# Shaping a minibinder against a Mesorhizobium GFA family protein

The target was a GFA family protein from an unclassified Mesorhizobium, possibly a single domain of it: MAHEPIDTLGKATRHNLLVKAECSCGNVRYHRSADLMMVFGGGADPLKLKFDCSRCKPTVKITLLEVHPEHLPKRLMIHKPMKIDGKIHWTTERFRG

The starting design was a 76-residue minibinder: MSVLEELIELARRYGPRVFKSEREVAEFVEWLRRDGPPERDLRQAREMIRRYDGEEGAEVGLRFLKFIWDEERAAR

Co-folded model of the target and the binder:
Amino acid sequence: MAHEPIDTLGKATRHNLLVKAECSCGNVRYHRSADLMMVFGGGADPLKLKFDCSRCKPTVKITLLEVHPEHLPKRLMIHKPMKIDGKIHWTTERFRG
Amino acid sequence: MSVLEELIELARRYGPRVFKSEREVAEFVEWLRRDGPPERDLRQAREMIRRYDGEEGAEVGLRFLKFIWDEERAAR
Repeated sequence: MAHEPIDTLGKATRHNLLVKAECSCGNVRYHRSADLMMVFGGGADPLKLKFDCSRCKPTVKITLLEVHPEHLPKRLMIHKPMKIDGKIHWTTERFRG
Repeated sequence: MSVLEELIELARRYGPRVFKSEREVAEFVEWLRRDGPPERDLRQAREMIRRYDGEEGAEVGLRFLKFIWDEERAAR
């Protein structure tokens, strides 16, 4: 039953995992591992990512989640990073699977 | 066109966005032809390419397959 530790975004992508970031202020955002890989690289550790938030930059709890519709919010929005002119910009889209 | 042939074409067209050099692109293409990733990973790369569409899709899929390739080389 043991399987490889998920210590890189590439592995998280391989297992189709979502990356959930929870701020101490209660703000919660979900991300596709593949979207994060495009910006941070496949070798980056998803649990060590730094998510910028204007309100709560210092502390973010990160959780890796399998895609199970019964265990995810009904109308899930995905936050997607893209790097423009050396800066990371975020957009949102509806998660459809 | 086969999934493999499609991926090779994408690697040659969009490789500079993902790989360090044309030599690395050529090595990656040779890997795809000779060994390739497990079928599961190949199917996932194709799905990612189709989900993101266009140029972004090609880059996402290639970066995923490059990760698999790098992992295999590190594990030798």

The site included the target's helical residues Thr13, Arg14, Asp35 and Met38, along with Arg32 and Lys80 on strands and Asn16 and Gly97 in loops. The binder faced it with helices 3 and 4 and the loop between them. All structures and outcomes here were predicted by computer, and none was measured. Each round made substitutions in the template, meaning the best design so far, and was judged against it.

## Round 1: E56D + R63L + F67Y

On binder helix 4, Glu56 formed a salt bridge with target Lys80, Arg63 lay against Met38, and Phe67 covered Thr8, Gly10, Lys11 and Gly42. The variant ranked worse. Leu63 kept the Met38 contact and Tyr67 hydrogen-bonded to Thr8, but the shorter Asp56 no longer reached Lys80. That loss may have mattered, although no substitution was isolated.

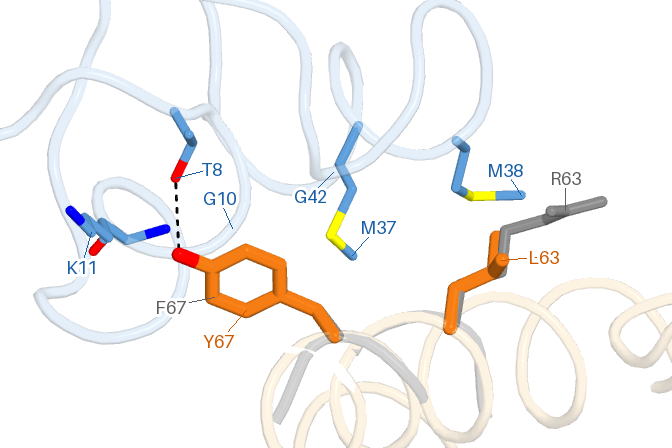
F67Y and R63L near target Thr8, Gly10, Lys11 and Met38, with old side chains gray, new ones orange and target residues blue. Only one of the repeated predictions is pictured each time, with dashes for its possible hydrogen bonds; only those that persist from model to model count as bonds in the text.

## Round 2: E59I

Glu59, on binder helix 4, rested against target Met38. Isoleucine here was predicted to diminish binding. It found no steady partner, and the salt bridge from binder Glu56 to target Lys80 disappeared, so the cost may have been indirect.

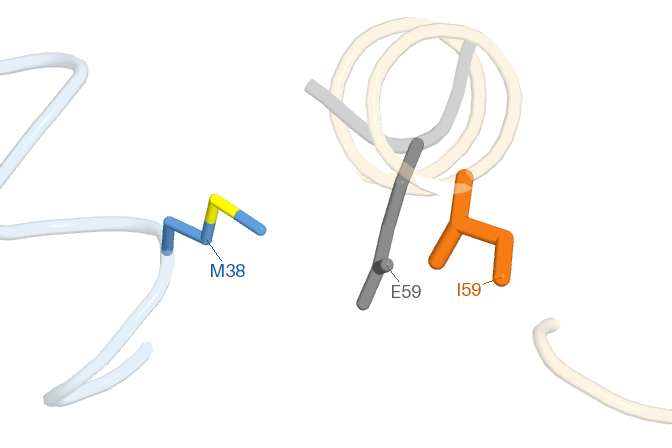
E59I beside target Met38.

## Round 3: D41Q

Asp41, on binder helix 3, formed a salt bridge with target Arg14. The glutamine variant ranked far worse and could not be placed reliably on the target. A neutral amide can hydrogen-bond but cannot balance arginine's charge, which probably explained the drop.

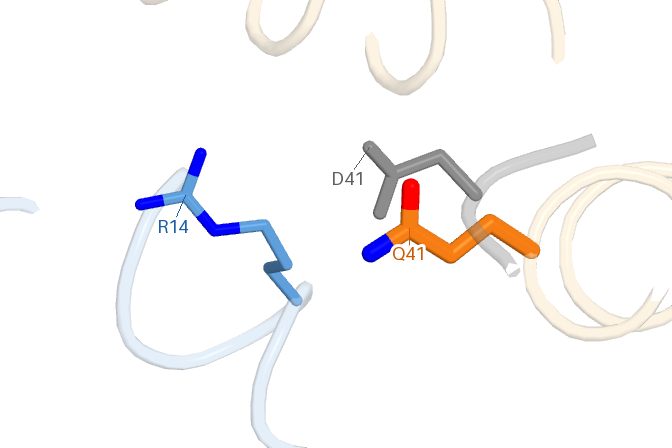
D41Q beside target Arg14.

## Round 4: R40E + Y52L + F64M

Binder Arg40 sat near the like charge of target Arg14. Tyr52, in the binder's loop, hydrogen-bonded to target Asp35 and touched Lys80, while Phe64 on helix 4 lay over Thr13 and Arg14. Predicted binding was far weaker, with no dependable arrangement of the complex. Removing both aromatic rings plausibly outweighed any relief of charge repulsion.

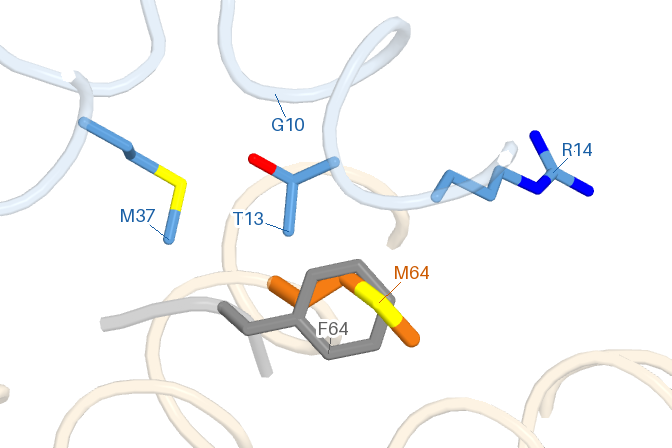
F64M near target Gly10, Thr13, Arg14 and Met37.

## Round 5: F67D

The binder's Phe67 ring spread across target Thr8, Gly10, Lys11 and Gly42. Aspartate was computed to be highly unfavorable, leaving the binder's position uncertain. Glycines expose backbone that a flat ring can cover, whereas a small carboxylate would probably cover little and be costly to strip of water.

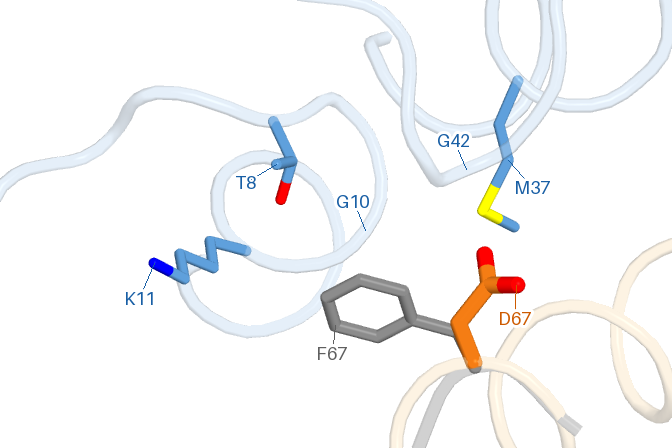
F67D near target Thr8, Gly10, Lys11 and Gly42.

## Round 6: D41N

This round returned to binder Asp41, the partner of target Arg14. The asparagine variant was a much poorer predicted binder and yielded no trustworthy complex. Asparagine nearly matches aspartate in shape, so this result and round 3 together pointed to the importance of the negative charge.

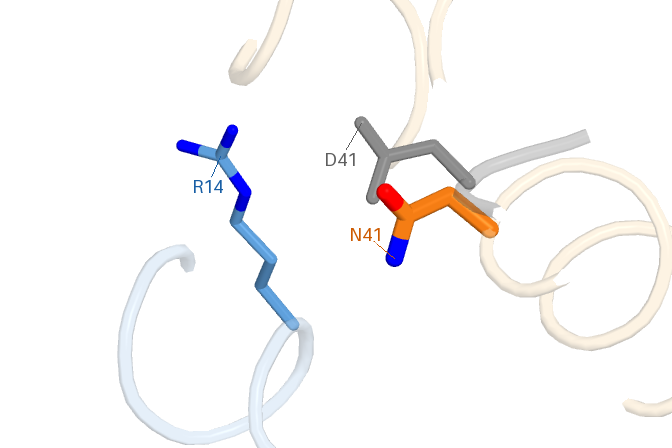
D41N beside target Arg14.

## Round 7: Q44N

Gln44, on binder helix 3, hydrogen-bonded to the backbone of target Thr13 and leaned on Arg14. Shortening it left the ranking about the same. Asn44 bonded to the Arg14 backbone instead, apparently an even exchange, and the template kept glutamine.

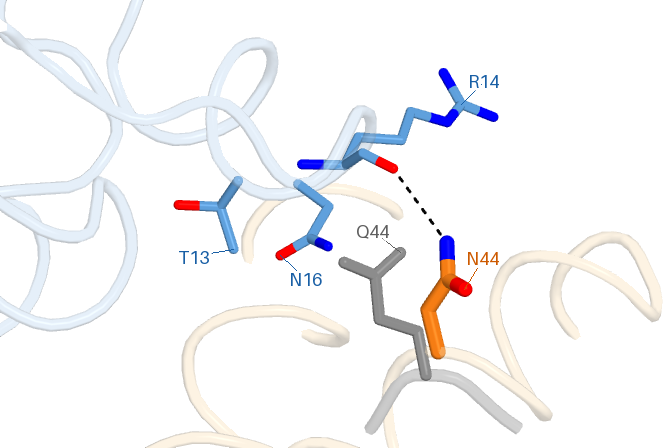
Q44N near target Thr13, Arg14 and Asn16.

## Round 8: E71L

Glu71, on binder helix 4, only grazed target Lys11. With leucine, predicted binding was weaker, even though the new side chain packed against Lys11. A negative charge near Lys11 and Arg14 may have been worth more than the added nonpolar contact.

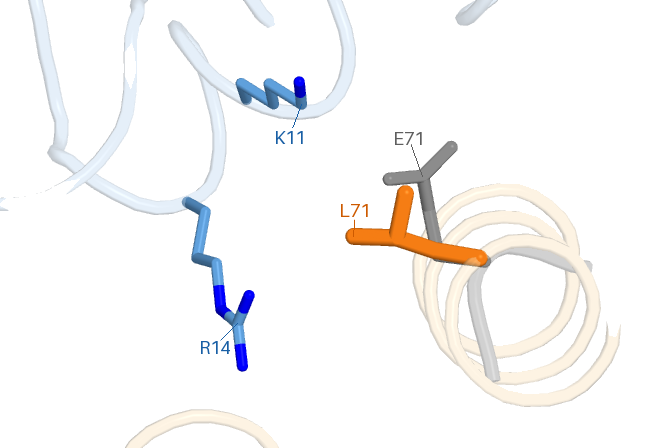
E71L near target Lys11 and Arg14.

## Round 9: E59S

Binder Glu59, still against target Met38, became serine. This design ranked worse, and Ser59 scarcely reached Met38. Serine and isoleucine both lack glutamate's charge and favor helices less, so either property could have contributed to the two results.

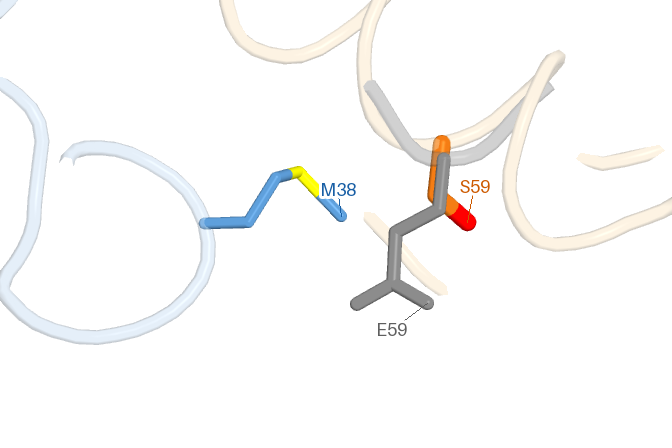
E59S beside target Met38.

## Round 10: R63H

Arg63, on binder helix 4, packed against target Met38. Histidine was predicted to boost binding, and this design became the template. His63 held the same contact, while binder Tyr52 lost touch with Lys80 and Glu59 drew back from Met38. A compact, largely neutral ring may suit methionine better than a long, charged chain, though the contacts alone did not explain the gain.

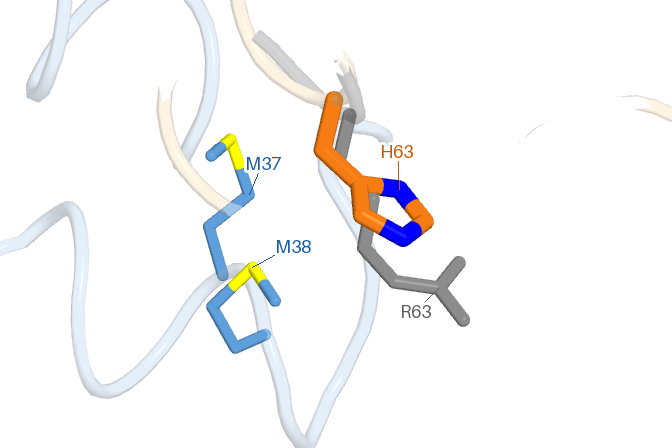
R63H near target Met37 and Met38.

## Round 11: R40K + E59K + F64I

In the binder, Arg40 lay near target Arg14, Glu59 brushed Met38, and Phe64 covered Thr13 and Arg14. The combination ranked far worse and had no reliable docked position. As in round 4, losing the Phe64 ring was a suspect, but so was the charge reversal at position 59.

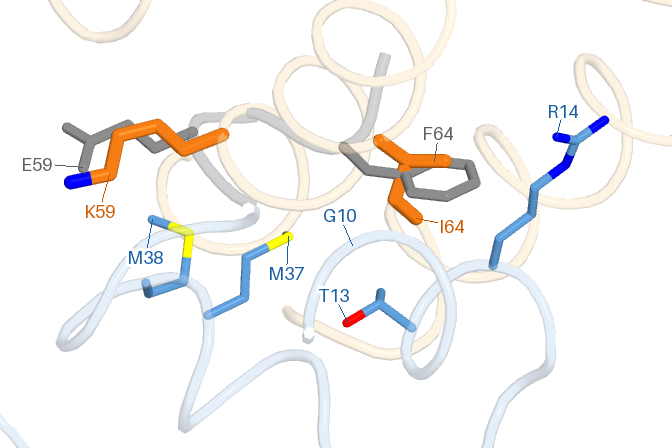
F64I and E59K near target Thr13, Arg14, Met37 and Met38.

## Round 12: Y52I

Binder Tyr52 both packed against target Asp35 and hydrogen-bonded to it. Isoleucine alone made a far poorer predicted binder, whose placement was unresolved. Its short, branched side chain offers neither a ring nor a hydroxyl, and this site probably relied on one or both.

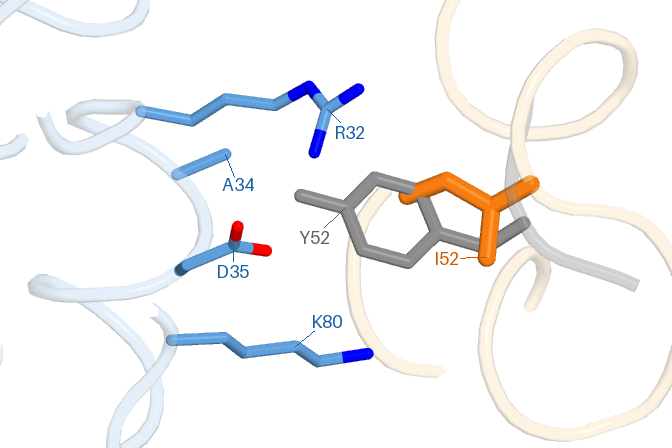
Y52I near target Arg32, Ala34, Asp35 and Lys80.

## Round 13: D35E + D41E + Y52A

The binder's own Asp35, on helix 2, had no steady target contact. Its Asp41 paired with target Arg14, and its Tyr52 with target Asp35. Together the substitutions were computed to be strongly unfavorable. Glu35 stayed out of the interface and Glu41 preserved the salt bridge, but Ala52 made no lasting contact. Given round 12, the missing tyrosine was the likeliest cause.

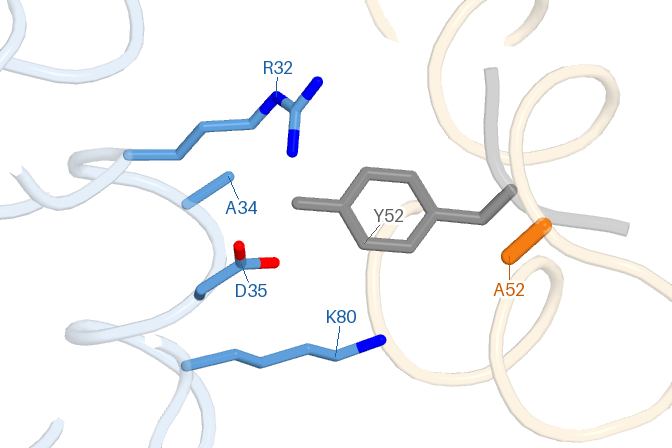
Y52A near target Arg32, Ala34, Asp35 and Lys80.

## Round 14: M48I

Met48, on binder helix 3, rested on target Thr13. The isoleucine variant ranked far better and took over as the template. Ile48 itself made only slight contact with Thr13, while binder Arg51 left target Arg32 and gained a hydrogen bond to Asn16. The shorter, stiffer side chain may have let its neighbors settle more favorably, easing the repulsion between those arginines.

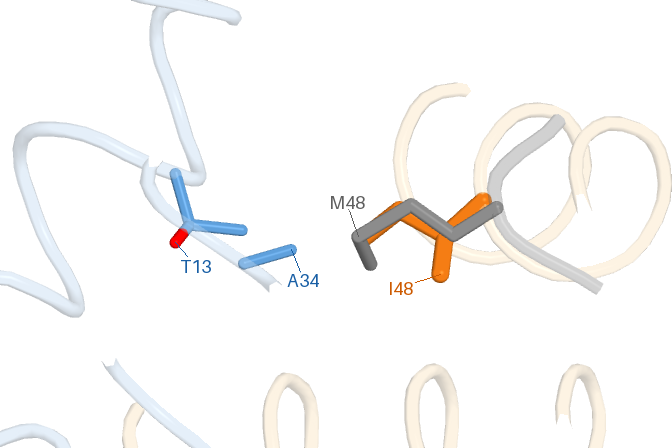
M48I near target Thr13 and Ala34.

## Round 15: R51Q

Arg51, on binder helix 3, hydrogen-bonded to target Asn16 and the Gly97 backbone. Glutamine left predicted binding essentially unchanged, so the template stood. Residue 51 now made a backbone hydrogen bond with target Arg96, and binder Ile48 settled onto Thr13. A positive charge seemed dispensable here.

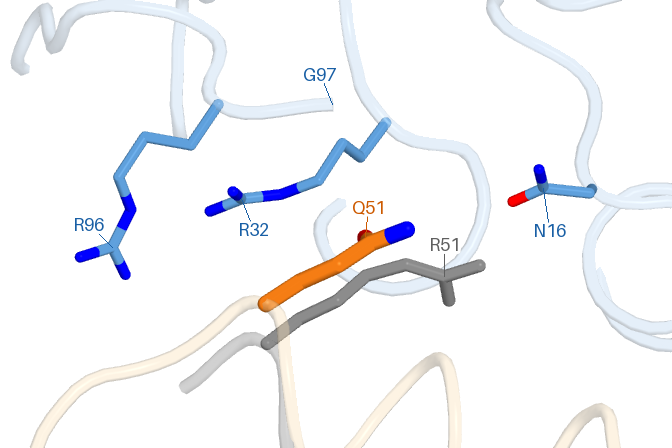
R51Q near target Asn16, Arg32, Arg96 and Gly97.

## Round 16: Q44K + R51M + Y52F

All three binder residues made hydrogen bonds to the target: Gln44 to the Thr13 backbone, Arg51 to Asn16 and Gly97, and Tyr52 to Asp35. The replacements were predicted to diminish binding. Those bonds vanished, as Lys44 merely lay against Arg14, Met51 skimmed Asn16 and Gly97, and Phe52 packed on Arg32 and Ala34. Packing apparently could not make up for them, although the individual costs were unknown.

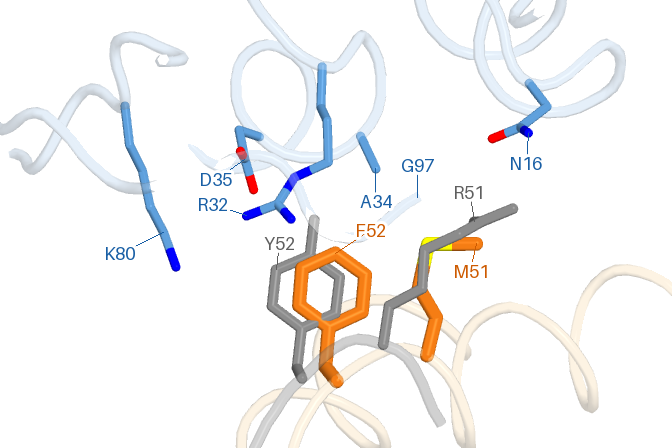
Y52F and R51M near target Asn16, Arg32, Ala34, Asp35 and Gly97.

## Round 17: E47R + R51Q + R76Q

Neither Glu47 on binder helix 3 nor the terminal Arg76 had a steady target contact, while Arg51 bonded to target Asn16 and Gly97. This design was a better predicted binder, and all three substitutions entered the template. Arg47 reached Asn16, Gln51 bonded to the Gly97 backbone, and Gln76 stayed clear of the target. Since R51Q alone had been neutral, the new contact at position 47 was a plausible but unproven source of the gain.

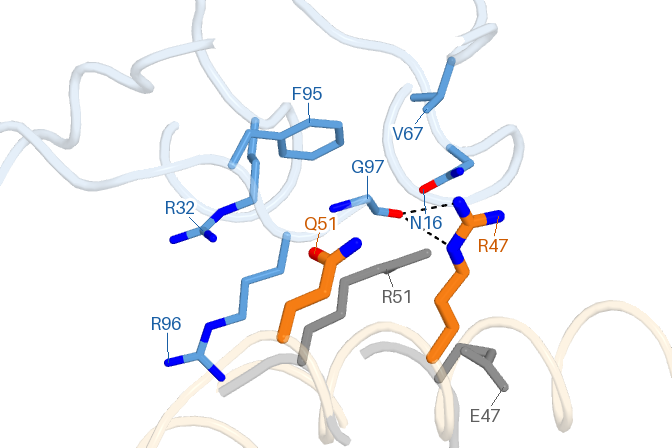
R51Q and E47R near target Asn16, Arg32, Phe95, Arg96 and Gly97.

## Round 18: R40Y

Arg40, on binder helix 3, by now had no steady target partner. Tyrosine ranked about level with it and was not adopted. Tyr40 packed against target Arg14 and bonded to its backbone, but binder Gln44 lost its hold on Thr13 and Arg14, so gains and losses may have canceled.

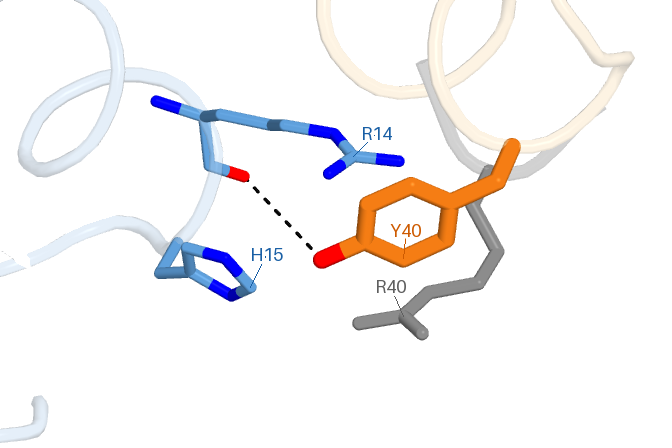
R40Y near target Arg14 and His15.

## Round 19: R47Y

Binder Arg47 lay against target Asn16. Tyrosine was computed to be roughly neutral, and arginine stayed. Tyr47 also touched Asn16 and added packing and a backbone hydrogen bond at Gly97. Reaching Asn16 may have mattered more than charge, though the extra contacts brought no evident benefit.

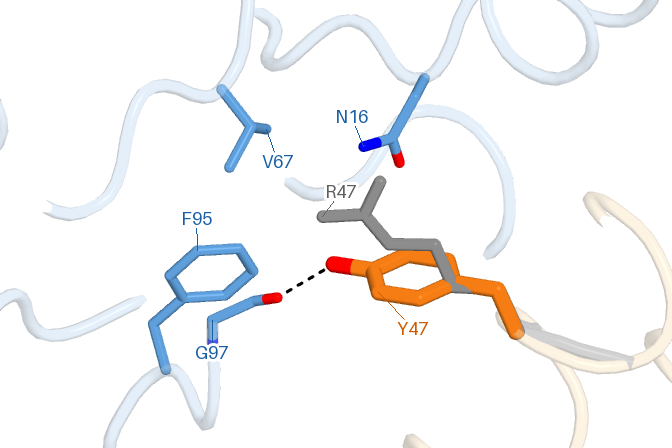
R47Y near target Asn16, Val67, Phe95 and Gly97.

## The final design

The best design came from round 17 and carried E47R + M48I + R51Q + R63H + R76Q: MSVLEELIELARRYGPRVFKSEREVAEFVEWLRRDGPPERDLRQARRIIRQYDGEEGAEVGLHFLKFIWDEERAAQ

It ranked far better than the start, and its interface was predicted with confidence. That interface included salt bridges from binder Asp53 to target Arg96 and from binder Glu56 to target Lys80.

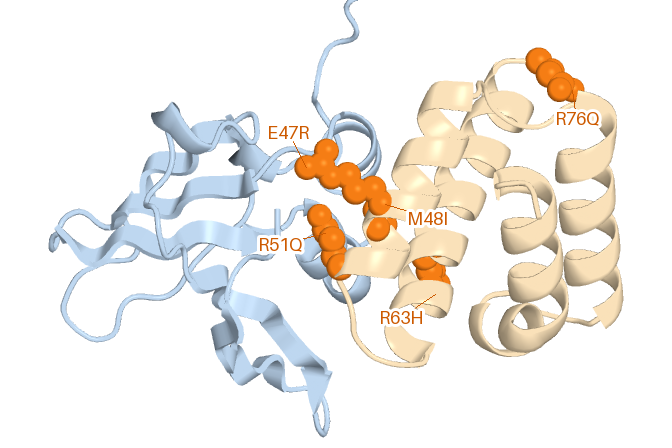
The final complex, with the target pale blue, the binder pale orange and the side chains that differed from the start as orange spheres.

## What this target wants from a binder

The predictions favored a negative charge at binder position 41 facing target Arg14, tyrosine at 52 against target Asp35, and an aromatic ring at 67 over Gly10, Lys11 and Gly42. Phe64, over Thr13 and Arg14, and Glu56, paired with Lys80, also looked worth keeping, although both were changed only in combinations.

The clearest predicted gains came from isoleucine at 48 beside target Thr13 and histidine at 63 against Met38. The polar edge of the site was more tolerant, accepting glutamine or asparagine at 44, arginine or tyrosine at 40 and 47, and arginine or glutamine at 51.

The predictions argued against neutral amides at 41, aliphatic side chains at 52, aspartate at 67, and giving up the glutamates at 59 and 71. Added contacts alone were a poor guide, since the largest single improvement came from a residue that touched the target less than the one it replaced.